Side-chain substitutions in a nanobody against acylphosphatase

An exposed aspartate on a helix of bacterial acylphosphatase marked one side of the site studied here, and the edge of a β-sheet marked the other. The binder was a nanobody of 116 residues. Every structure and binding outcome described below was computed, and none was measured.

Target sequence: MIKAMHFLITGLVQGVGFRYATREKAQQLGICGWVKNRADGRVELWAEGNAVALDQLTIWLQQGPPAARVDHVTIERADIKQYTEFQIKELT

Starting nanobody: QLQLVESGGGLVQAGGSLRLSCTASGSLYLMGWFRQGPGKEREFVAVIIIYNRRIYYVDSVKGRFTISRDNAKNTLYLQMNSLKSEDTAVYYCAAIYLEPVAESYWGKGTRVTVSS

In silico complex, binder last:
Amino acid sequence: MIKAMHFLITGLVQGVGFRYATREKAQQLGICGWVKNRADGRVELWAEGNAVALDQLTIWLQQGPPAARVDHVTIERADIKQYTEFQIKELT
Amino acid sequence: QLQLVESGGGLVQAGGSLRLSCTASGSLYLMGWFRQGPGKEREFVAVIIIYNRRIYYVDSVKGRFTISRDNAKNTLYLQMNSLKSEDTAVYYCAAIYLEPVAESYWGKGTRVTVSS
Repeated sequence: MIKAMHFLITGLVQGVGFRYATREKAQQLGICGWVKNRADGRVELWAEGNAVALDQLTIWLQQGPPAARVDHVTIERADIKQYTEFQIKELT
Repeated sequence: QLQLVESGGGLVQAGGSLRLSCTASGSLYLMGWFRQGPGKEREFVAVIIIYNRRIYYVDSVKGRFTISRDNAKNTLYLQMNSLKSEDTAVYYCAAIYLEPVAESYWGKGTRVTVSS
């Protein structure tokens, strides 16, 4: 069963390769959705996948890539949008 | 405000054992242990998904560490056996609530030192 989750990542998380690392992790887990930087300095992501994949993504997000310092992860359940890939969204 | 209280850290010889504990209550999605070694980034160690009891370990501790929870005491345990010097770190208890909007919560950490 596919579920959707929405995440906000707070800390030293922009300019450290976070979005690229998130896409790599999502692709490894079979997760679809997107990740983007926010103007407030947070990283925002939308993830659709099975429960095990979402658990593993959630665990990874607590640490992030080596250069990141993750202070908080905010999580909401979300309604499926049926994304077919995982994209990095640009601020524009 | 949720408080996470860790205990059970200490100094132990390689090959020895320690048991960590952490108390937290409420409707939790996840409880687990993360660690930060000297000069290293924080890393995942062991996590339990509360409602369905799915358990995840980092590969380096599989077969040596066991996570468990006593629901009556609202206490998470990490039994650490066959300790290696590489396990030296501050160990943090973490929790995430199962709510419409949830945040991760962290304890202050308990130090584990494994001597050769």

Numbering is sequential along each chain and follows no antibody scheme. In the starting model, the target's Asp55 formed hydrogen bonds with binder Tyr29 and Tyr56 and a salt bridge with binder Arg54. The nanobody's framework covered target Ile59 and Gln62, while its third binding loop, CDR3, paired with the strand carrying target Val73 and Ile75. Each candidate was made from, and compared with, the best design so far, called the reference.

The first candidate had phenylalanine in place of Ile96, a CDR3 residue resting against target Ile75. What this did, basically, was reduce predicted binding. No reliable pose emerged, so a poor fit of the larger ring was only a guess. Ile96 stayed.

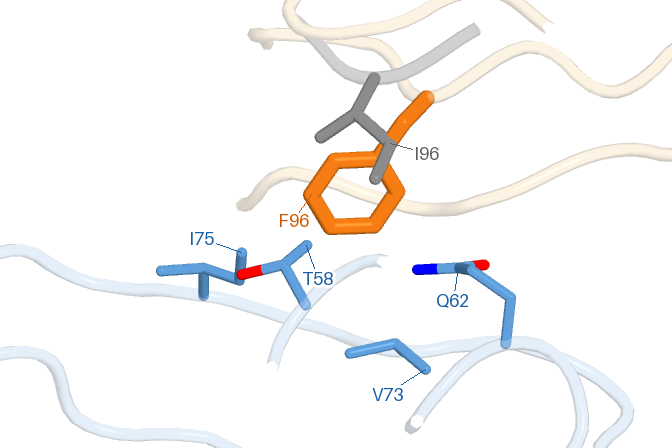
Phenylalanine in place of Ile96 near target Val73 and Ile75, with the old side chain gray, the new one orange and target residues blue. The close-ups each come from a single predicted structure, whose polar contacts are dashed; the text follows the consensus of the predictions, so the two can differ.

The next candidate combined leucine in place of Val47, which touched target Ile59, with threonine in place of Ser104, which hydrogen-bonded to the backbone of target Val73. Bearing these substitutions, the binder was predicted to bind far less strongly. Its placement became uncertain, and neither change could be blamed separately. The pair was dropped.

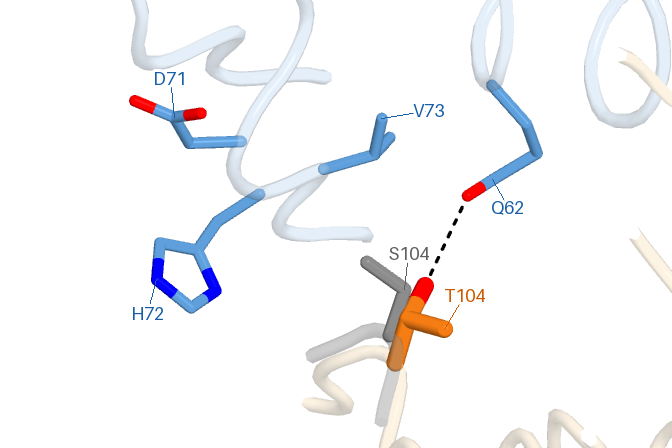
Threonine in place of Ser104, near target Gln62, His72 and Val73.

Isoleucine in place of Tyr56 came together with tyrosine in place of Ser104. Tyr56 had bonded to target Asp55 and lain against it, Gln56 and Ile59, while Ser104 had paired with target Val73. With these changes, the modelled binder held the target far less firmly and had no dependable pose. Losing a ring at the helix or adding one at the strand could have been responsible. Neither was kept.

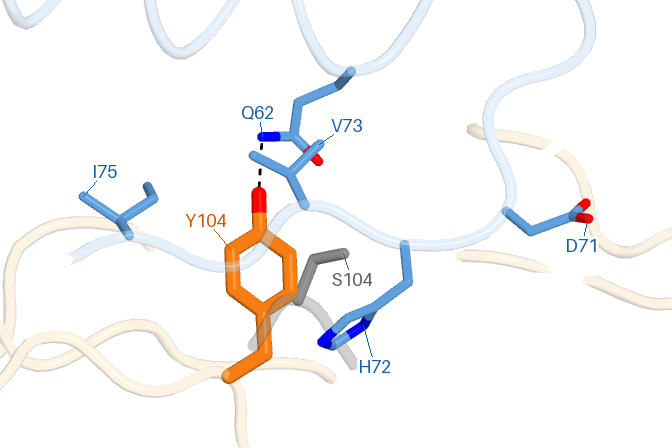
Tyrosine in place of Ser104, near target Gln62, His72 and Val73.

Isoleucine in place of Val47 enlarged the side chain facing Ile59 on the target helix. This variant's predicted grip was looser than the reference's. Ile47 still met target Ile59, and binder Phe34 gained contact with target Gln63, so the contacts did not explain the decline. Space may have been limited here, which would also fit the earlier leucine. Valine remained.

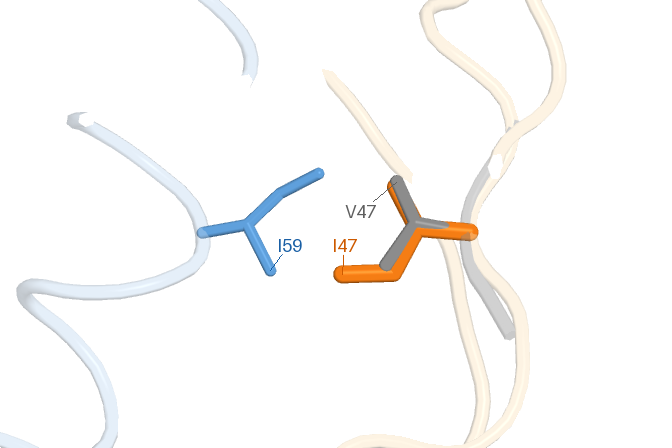
Isoleucine in place of Val47, beside target Ile59.

Leucine in place of Ile96 changed the branching of the side chain lying on target Ile75. For predicted binding, the substitution was about neutral. Leu96 preserved that contact, although binder Tyr29 lost its hydrogen bond to target Asp55. An aliphatic residue of equal size apparently served as well, and the reference stood.

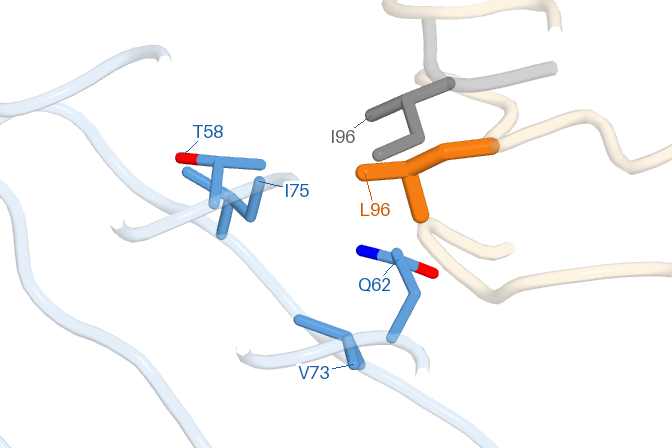
Leucine in place of Ile96, near target Thr58, Gln62, Val73 and Ile75.

Another candidate put serine in place of both Ala102 and Glu103 in CDR3. The alanine had paired backbone to backbone with target Ile75, and the glutamate had leaned on target Thr74. Together the substitutions strengthened predicted binding. Ser102 kept the pairing, while Ser103 touched and hydrogen-bonded to target His72. A short hydroxyl side chain may have suited this strand better than a long acidic one, though neither serine was tested alone. This candidate became the reference.

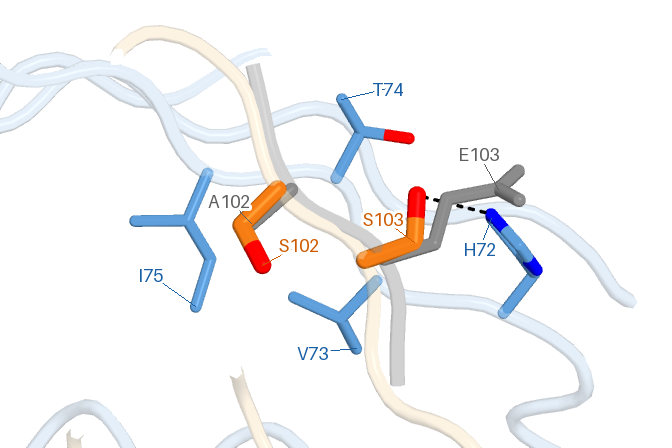
Serines in place of Ala102 and Glu103, along target His72, Val73, Thr74 and Ile75.

Asparagine in place of Tyr51, in CDR2, was paired with glycine in place of Ser104. The tyrosine had only grazed target Lys3 and Ala51, whereas the serine now bonded to target Gln62 as well as the Val73 backbone. What the pair did, basically, was leave predicted binding about as it was. Asn51 found no lasting partner, and Gly104 merely brushed target His72 and Val73. Why the lost bonds cost so little was unclear. Both changes were set aside.

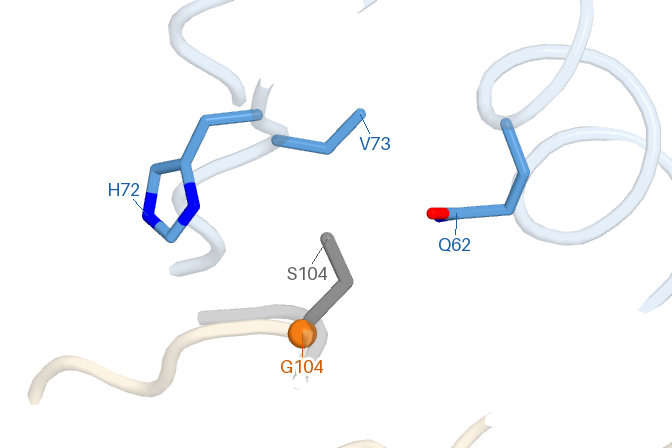
Glycine in place of Ser104, near target Gln62, His72 and Val73.

Aspartate in place of Tyr29 removed a CDR1 ring that lay against target Asp55 and hydrogen-bonded to it. Bearing this substitution, the binder was expected to bind less strongly. Asp29 made no consistent contact with the target. It probably lacked the reach of tyrosine, and its charge was a poor match for another carboxylate. Tyr29 was retained.

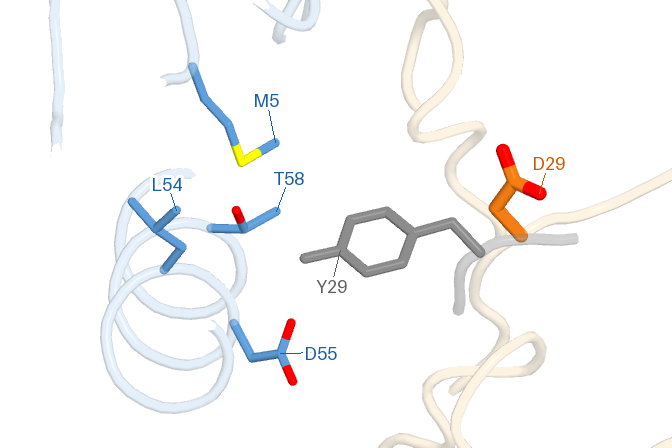
Aspartate in place of Tyr29, near target Met5, Leu54, Asp55 and Thr58.

Lysine in place of Tyr29 and serine in place of Tyr56 were then tried together. Both tyrosines had touched target Asp55, and Tyr56 had also covered target Gln56 and Ile59. With this pair, the binder was predicted to hold the target far less firmly, and no trustworthy arrangement was found. A positive charge offered to the aspartate seemingly could not make up for the missing rings, and the candidate was discarded.

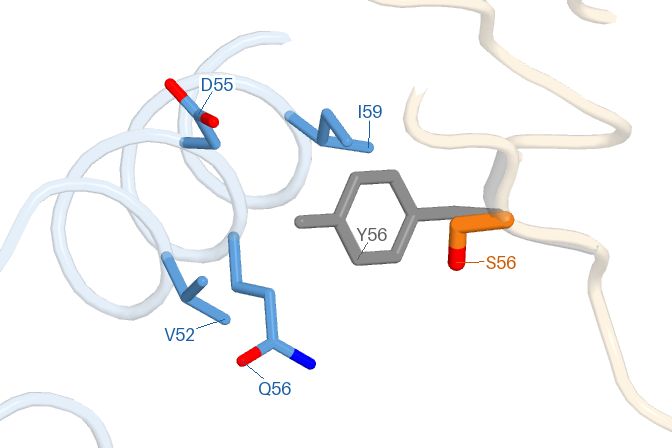
Serine in place of Tyr56, laid onto the reference's pose near target Val52, Asp55, Gln56 and Ile59.

Phenylalanine in place of Ile96, the neighbour of target Ile75, was tested again, now alongside Ser102 and Ser103. The variant's computed grip was looser than before. The ring reached target Val73 and Ile75, and binder Leu98 and Ser102 gained contacts on that strand. However, binder Arg42 lost its hydrogen bonds to the backbone of target Gln62 and Val70, and binder Phe44 lost its bond to target Gln63. The added bulk may have levered the framework away, and isoleucine stayed.

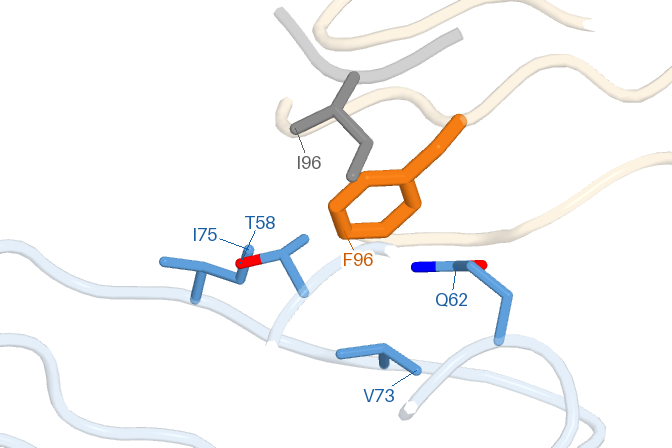
Phenylalanine in place of Ile96, near target Thr58, Gln62, Val73 and Ile75.

Threonine in place of Ser104, this time alone, added a methyl group to the residue bonded to target Gln62 and Val73. For predicted binding, it was strongly beneficial. Thr104 kept those bonds and also pressed against Gln62. Elsewhere, binder Tyr51 settled onto target Asp55 with a hydrogen bond, binder Glu41 shifted from target Pro66 to Arg69, and binder Trp106 left Gln62. Threonine favors strand geometry, so it may have steadied the pairing while filling a small gap. Its earlier poor showing therefore probably reflected the accompanying Leu47 or the different neighbours in CDR3. This candidate became the reference.

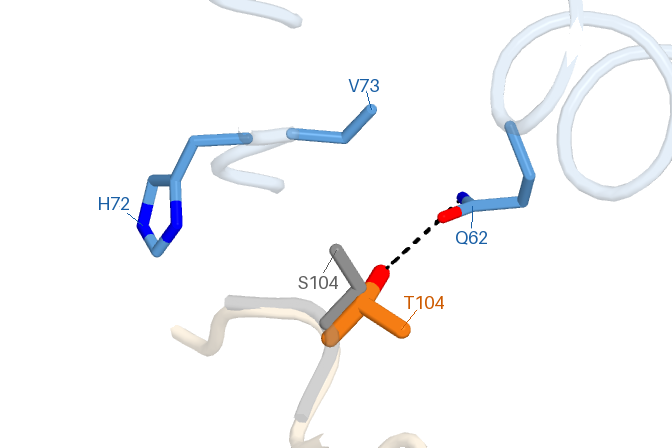
Threonine in place of Ser104, beside target Gln62, His72 and Val73.

Lysine in place of Ile55 accompanied isoleucine in place of Pro100. Binder Ile55 had no regular target contact, while the proline's backbone bonded to that of target Arg77. The substitutions left predicted binding essentially unchanged. Lys55 stayed clear of the target and Ile100 kept the backbone bond, which plausibly explained the tolerance, although hydrogen bonds from binder Tyr97 to target Arg77 and binder Ser103 to target His72 disappeared. Neither change was adopted.

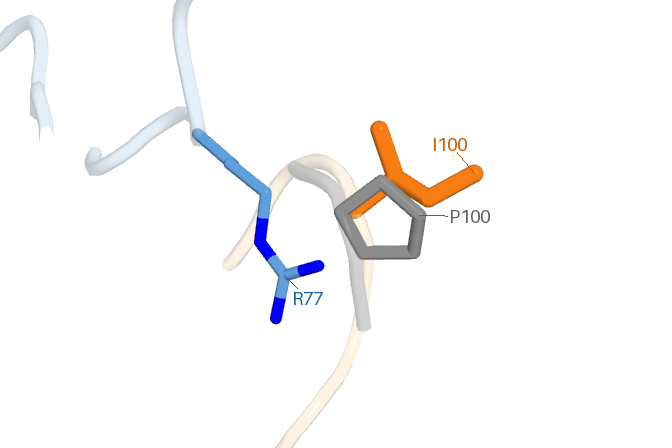
Isoleucine in place of Pro100, beside target Arg77.

Glycine in place of Glu99 removed the side chain of a CDR3 residue whose backbone bonded to target Arg77. What this did, basically, was leave modelled binding where it had been. Gly99 only skimmed Arg77, and binder Tyr97 lost its bond to that arginine, suggesting that these links contributed little. The reference was unchanged.

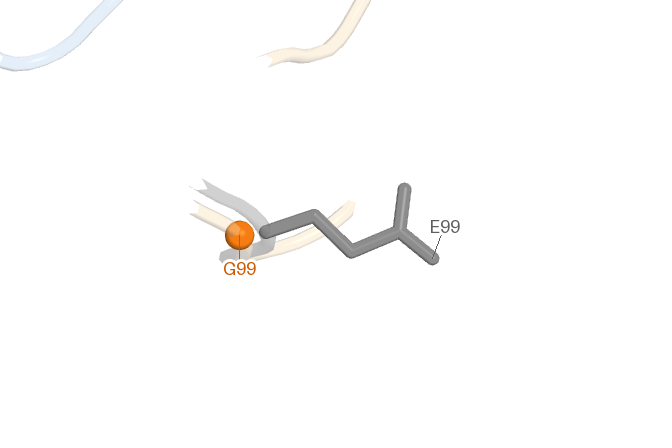
Glycine in place of Glu99, with no target residue near enough to be drawn.

Glycine in place of Glu99 was then combined with isoleucine in place of Pro100, both old residues having held target Arg77 through their backbones. Bearing both, the binder bound with about the same predicted strength. The new residues kept those backbone bonds, while binder Tyr97 and Ser102 lost their bonds to Arg77 and binder Ser103 its bond to target His72. The side chains at this bend seemed unimportant, and the pair was not carried forward.

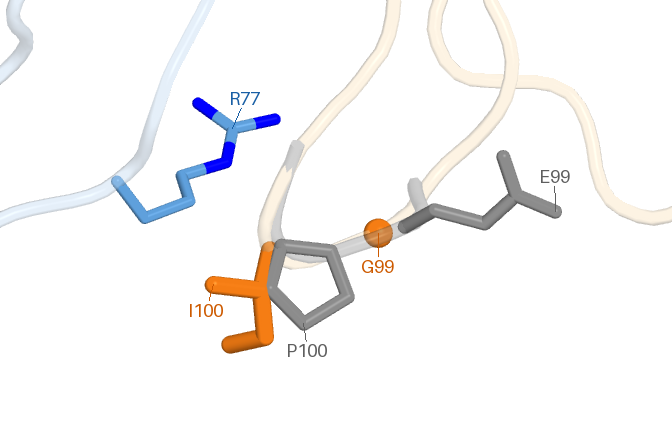
Glycine in place of Glu99 and isoleucine in place of Pro100, near target Arg77.

Isoleucine in place of Pro100, on its own, removed the rigid ring from the residue paired with target Arg77. With it, the modelled binder held the target about as firmly. The pairing survived, though the bond from binder Tyr97 to Arg77 did not. Any residue can offer a backbone carbonyl, which was probably what this position needed. The reference kept its proline.

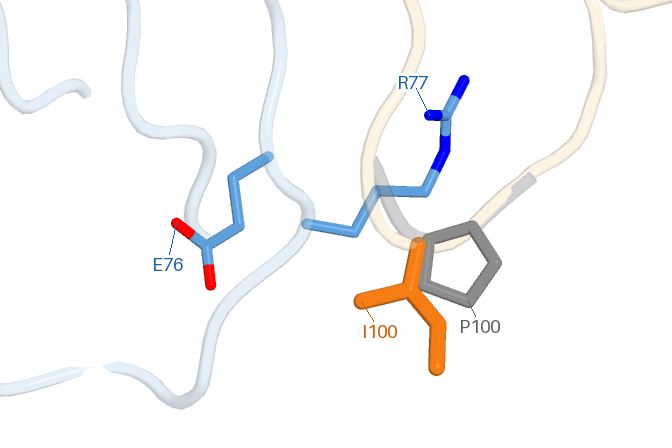
Isoleucine in place of Pro100, near target Glu76 and Arg77.

Isoleucine in place of Val101 lengthened a side chain resting on target Glu76. The variant's expected grip was scarcely tighter or looser than before. Ile101 touched the same glutamate, and binder Tyr97 and Ser102 lost their bonds to target Arg77. The extra carbon apparently found nothing useful to cover, and valine stayed.

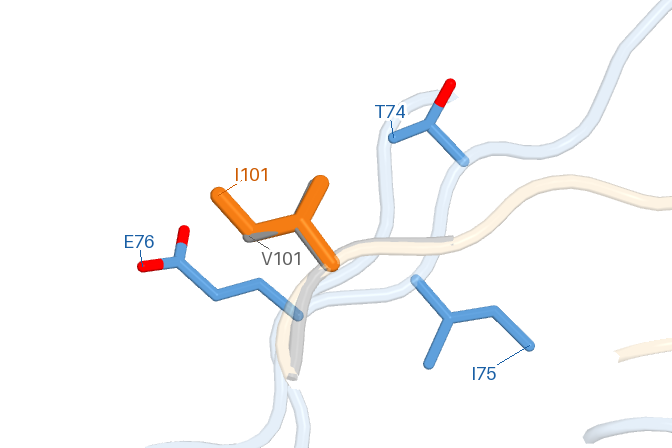
Isoleucine in place of Val101, near target Thr74, Ile75 and Glu76.

Threonine in place of Ser102 altered a residue that paired with the backbone of target Ile75 and bonded to target Arg77. For computed binding, this was roughly neutral. Thr102 kept the pairing but not the bond to Arg77. Binder Tyr97 and Glu99 also lost their bonds to that arginine, and binder Ser103 its bond to target His72. The strand pairing seemed to matter more than these polar links. Serine remained.

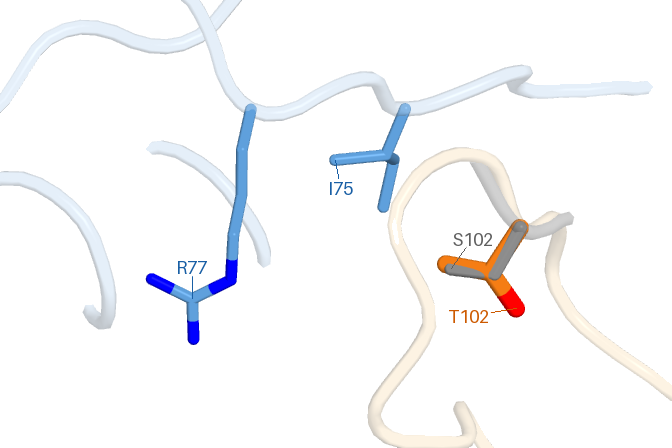
Threonine in place of Ser102, near target Ile75 and Arg77.

Asparagine in place of Tyr29 put a short, neutral amide where the ring had touched and bonded to target Asp55. The substitution greatly weakened predicted binding. Asn29 had no stable target contact. Binder Arg54 and Tyr56 engaged Asp55 instead, but binder Tyr51 lost its bond to it, binder Arg42 lost its bond to target Gln62, and binder Glu41 left target Arg69. Since both aspartate and asparagine fared poorly here, the missing ring and reach were a likelier cause than charge alone. Tyr29 was kept.

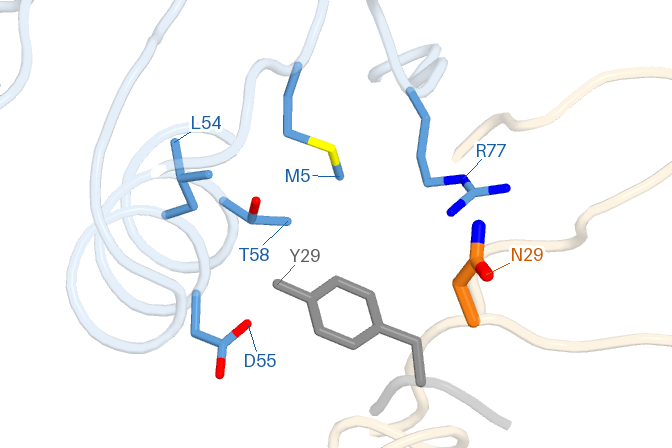
Asparagine in place of Tyr29, near target Met5, Leu54, Asp55, Thr58 and Arg77.

The best design overall carried serine in place of Ala102, serine in place of Glu103 and threonine in place of Ser104. It was predicted to bind far better than the starting nanobody, with a confidently modelled interface.

Final nanobody: QLQLVESGGGLVQAGGSLRLSCTASGSLYLMGWFRQGPGKEREFVAVIIIYNRRIYYVDSVKGRFTISRDNAKNTLYLQMNSLKSEDTAVYYCAAIYLEPVSSTYWGKGTRVTVSS

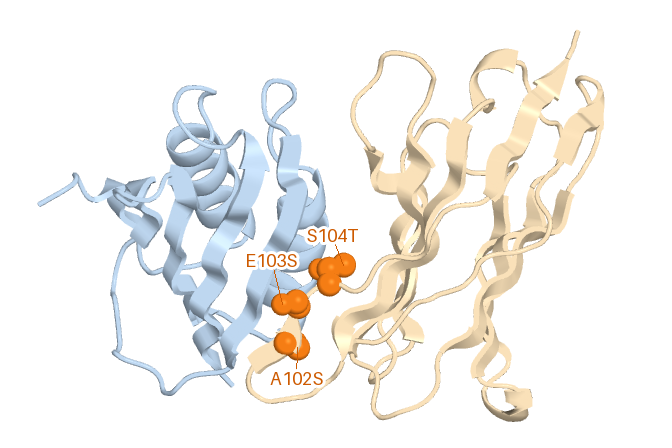
The whole final complex, with the target pale blue, the binder pale orange and the side chains that differ from the start as orange spheres.

The predictions favored a binder that held the target's helix and strand edge together. At the helix, that meant tyrosines at binder positions 29 and 51 reaching target Asp55, with binder Tyr56 and a compact Val47 over target Ile59, and the framework hydrogen bonds of Arg42 and Phe44 intact. At the strand, they favored isoleucine or leucine at 96 against target Ile75, backbone pairing through 100, 102 and 104, and small hydroxyl side chains at 102 and 103 as a pair. The clearest single gain came from threonine at 104, beside target Gln62.

Binder positions 55 and 99 to 101 tolerated the substitutions tried but gained nothing from them. The predictions argued against short polar residues at 29, a larger side chain at 47 and phenylalanine at 96. Replacing Tyr56 also looked risky, although it was only ever changed together with another residue.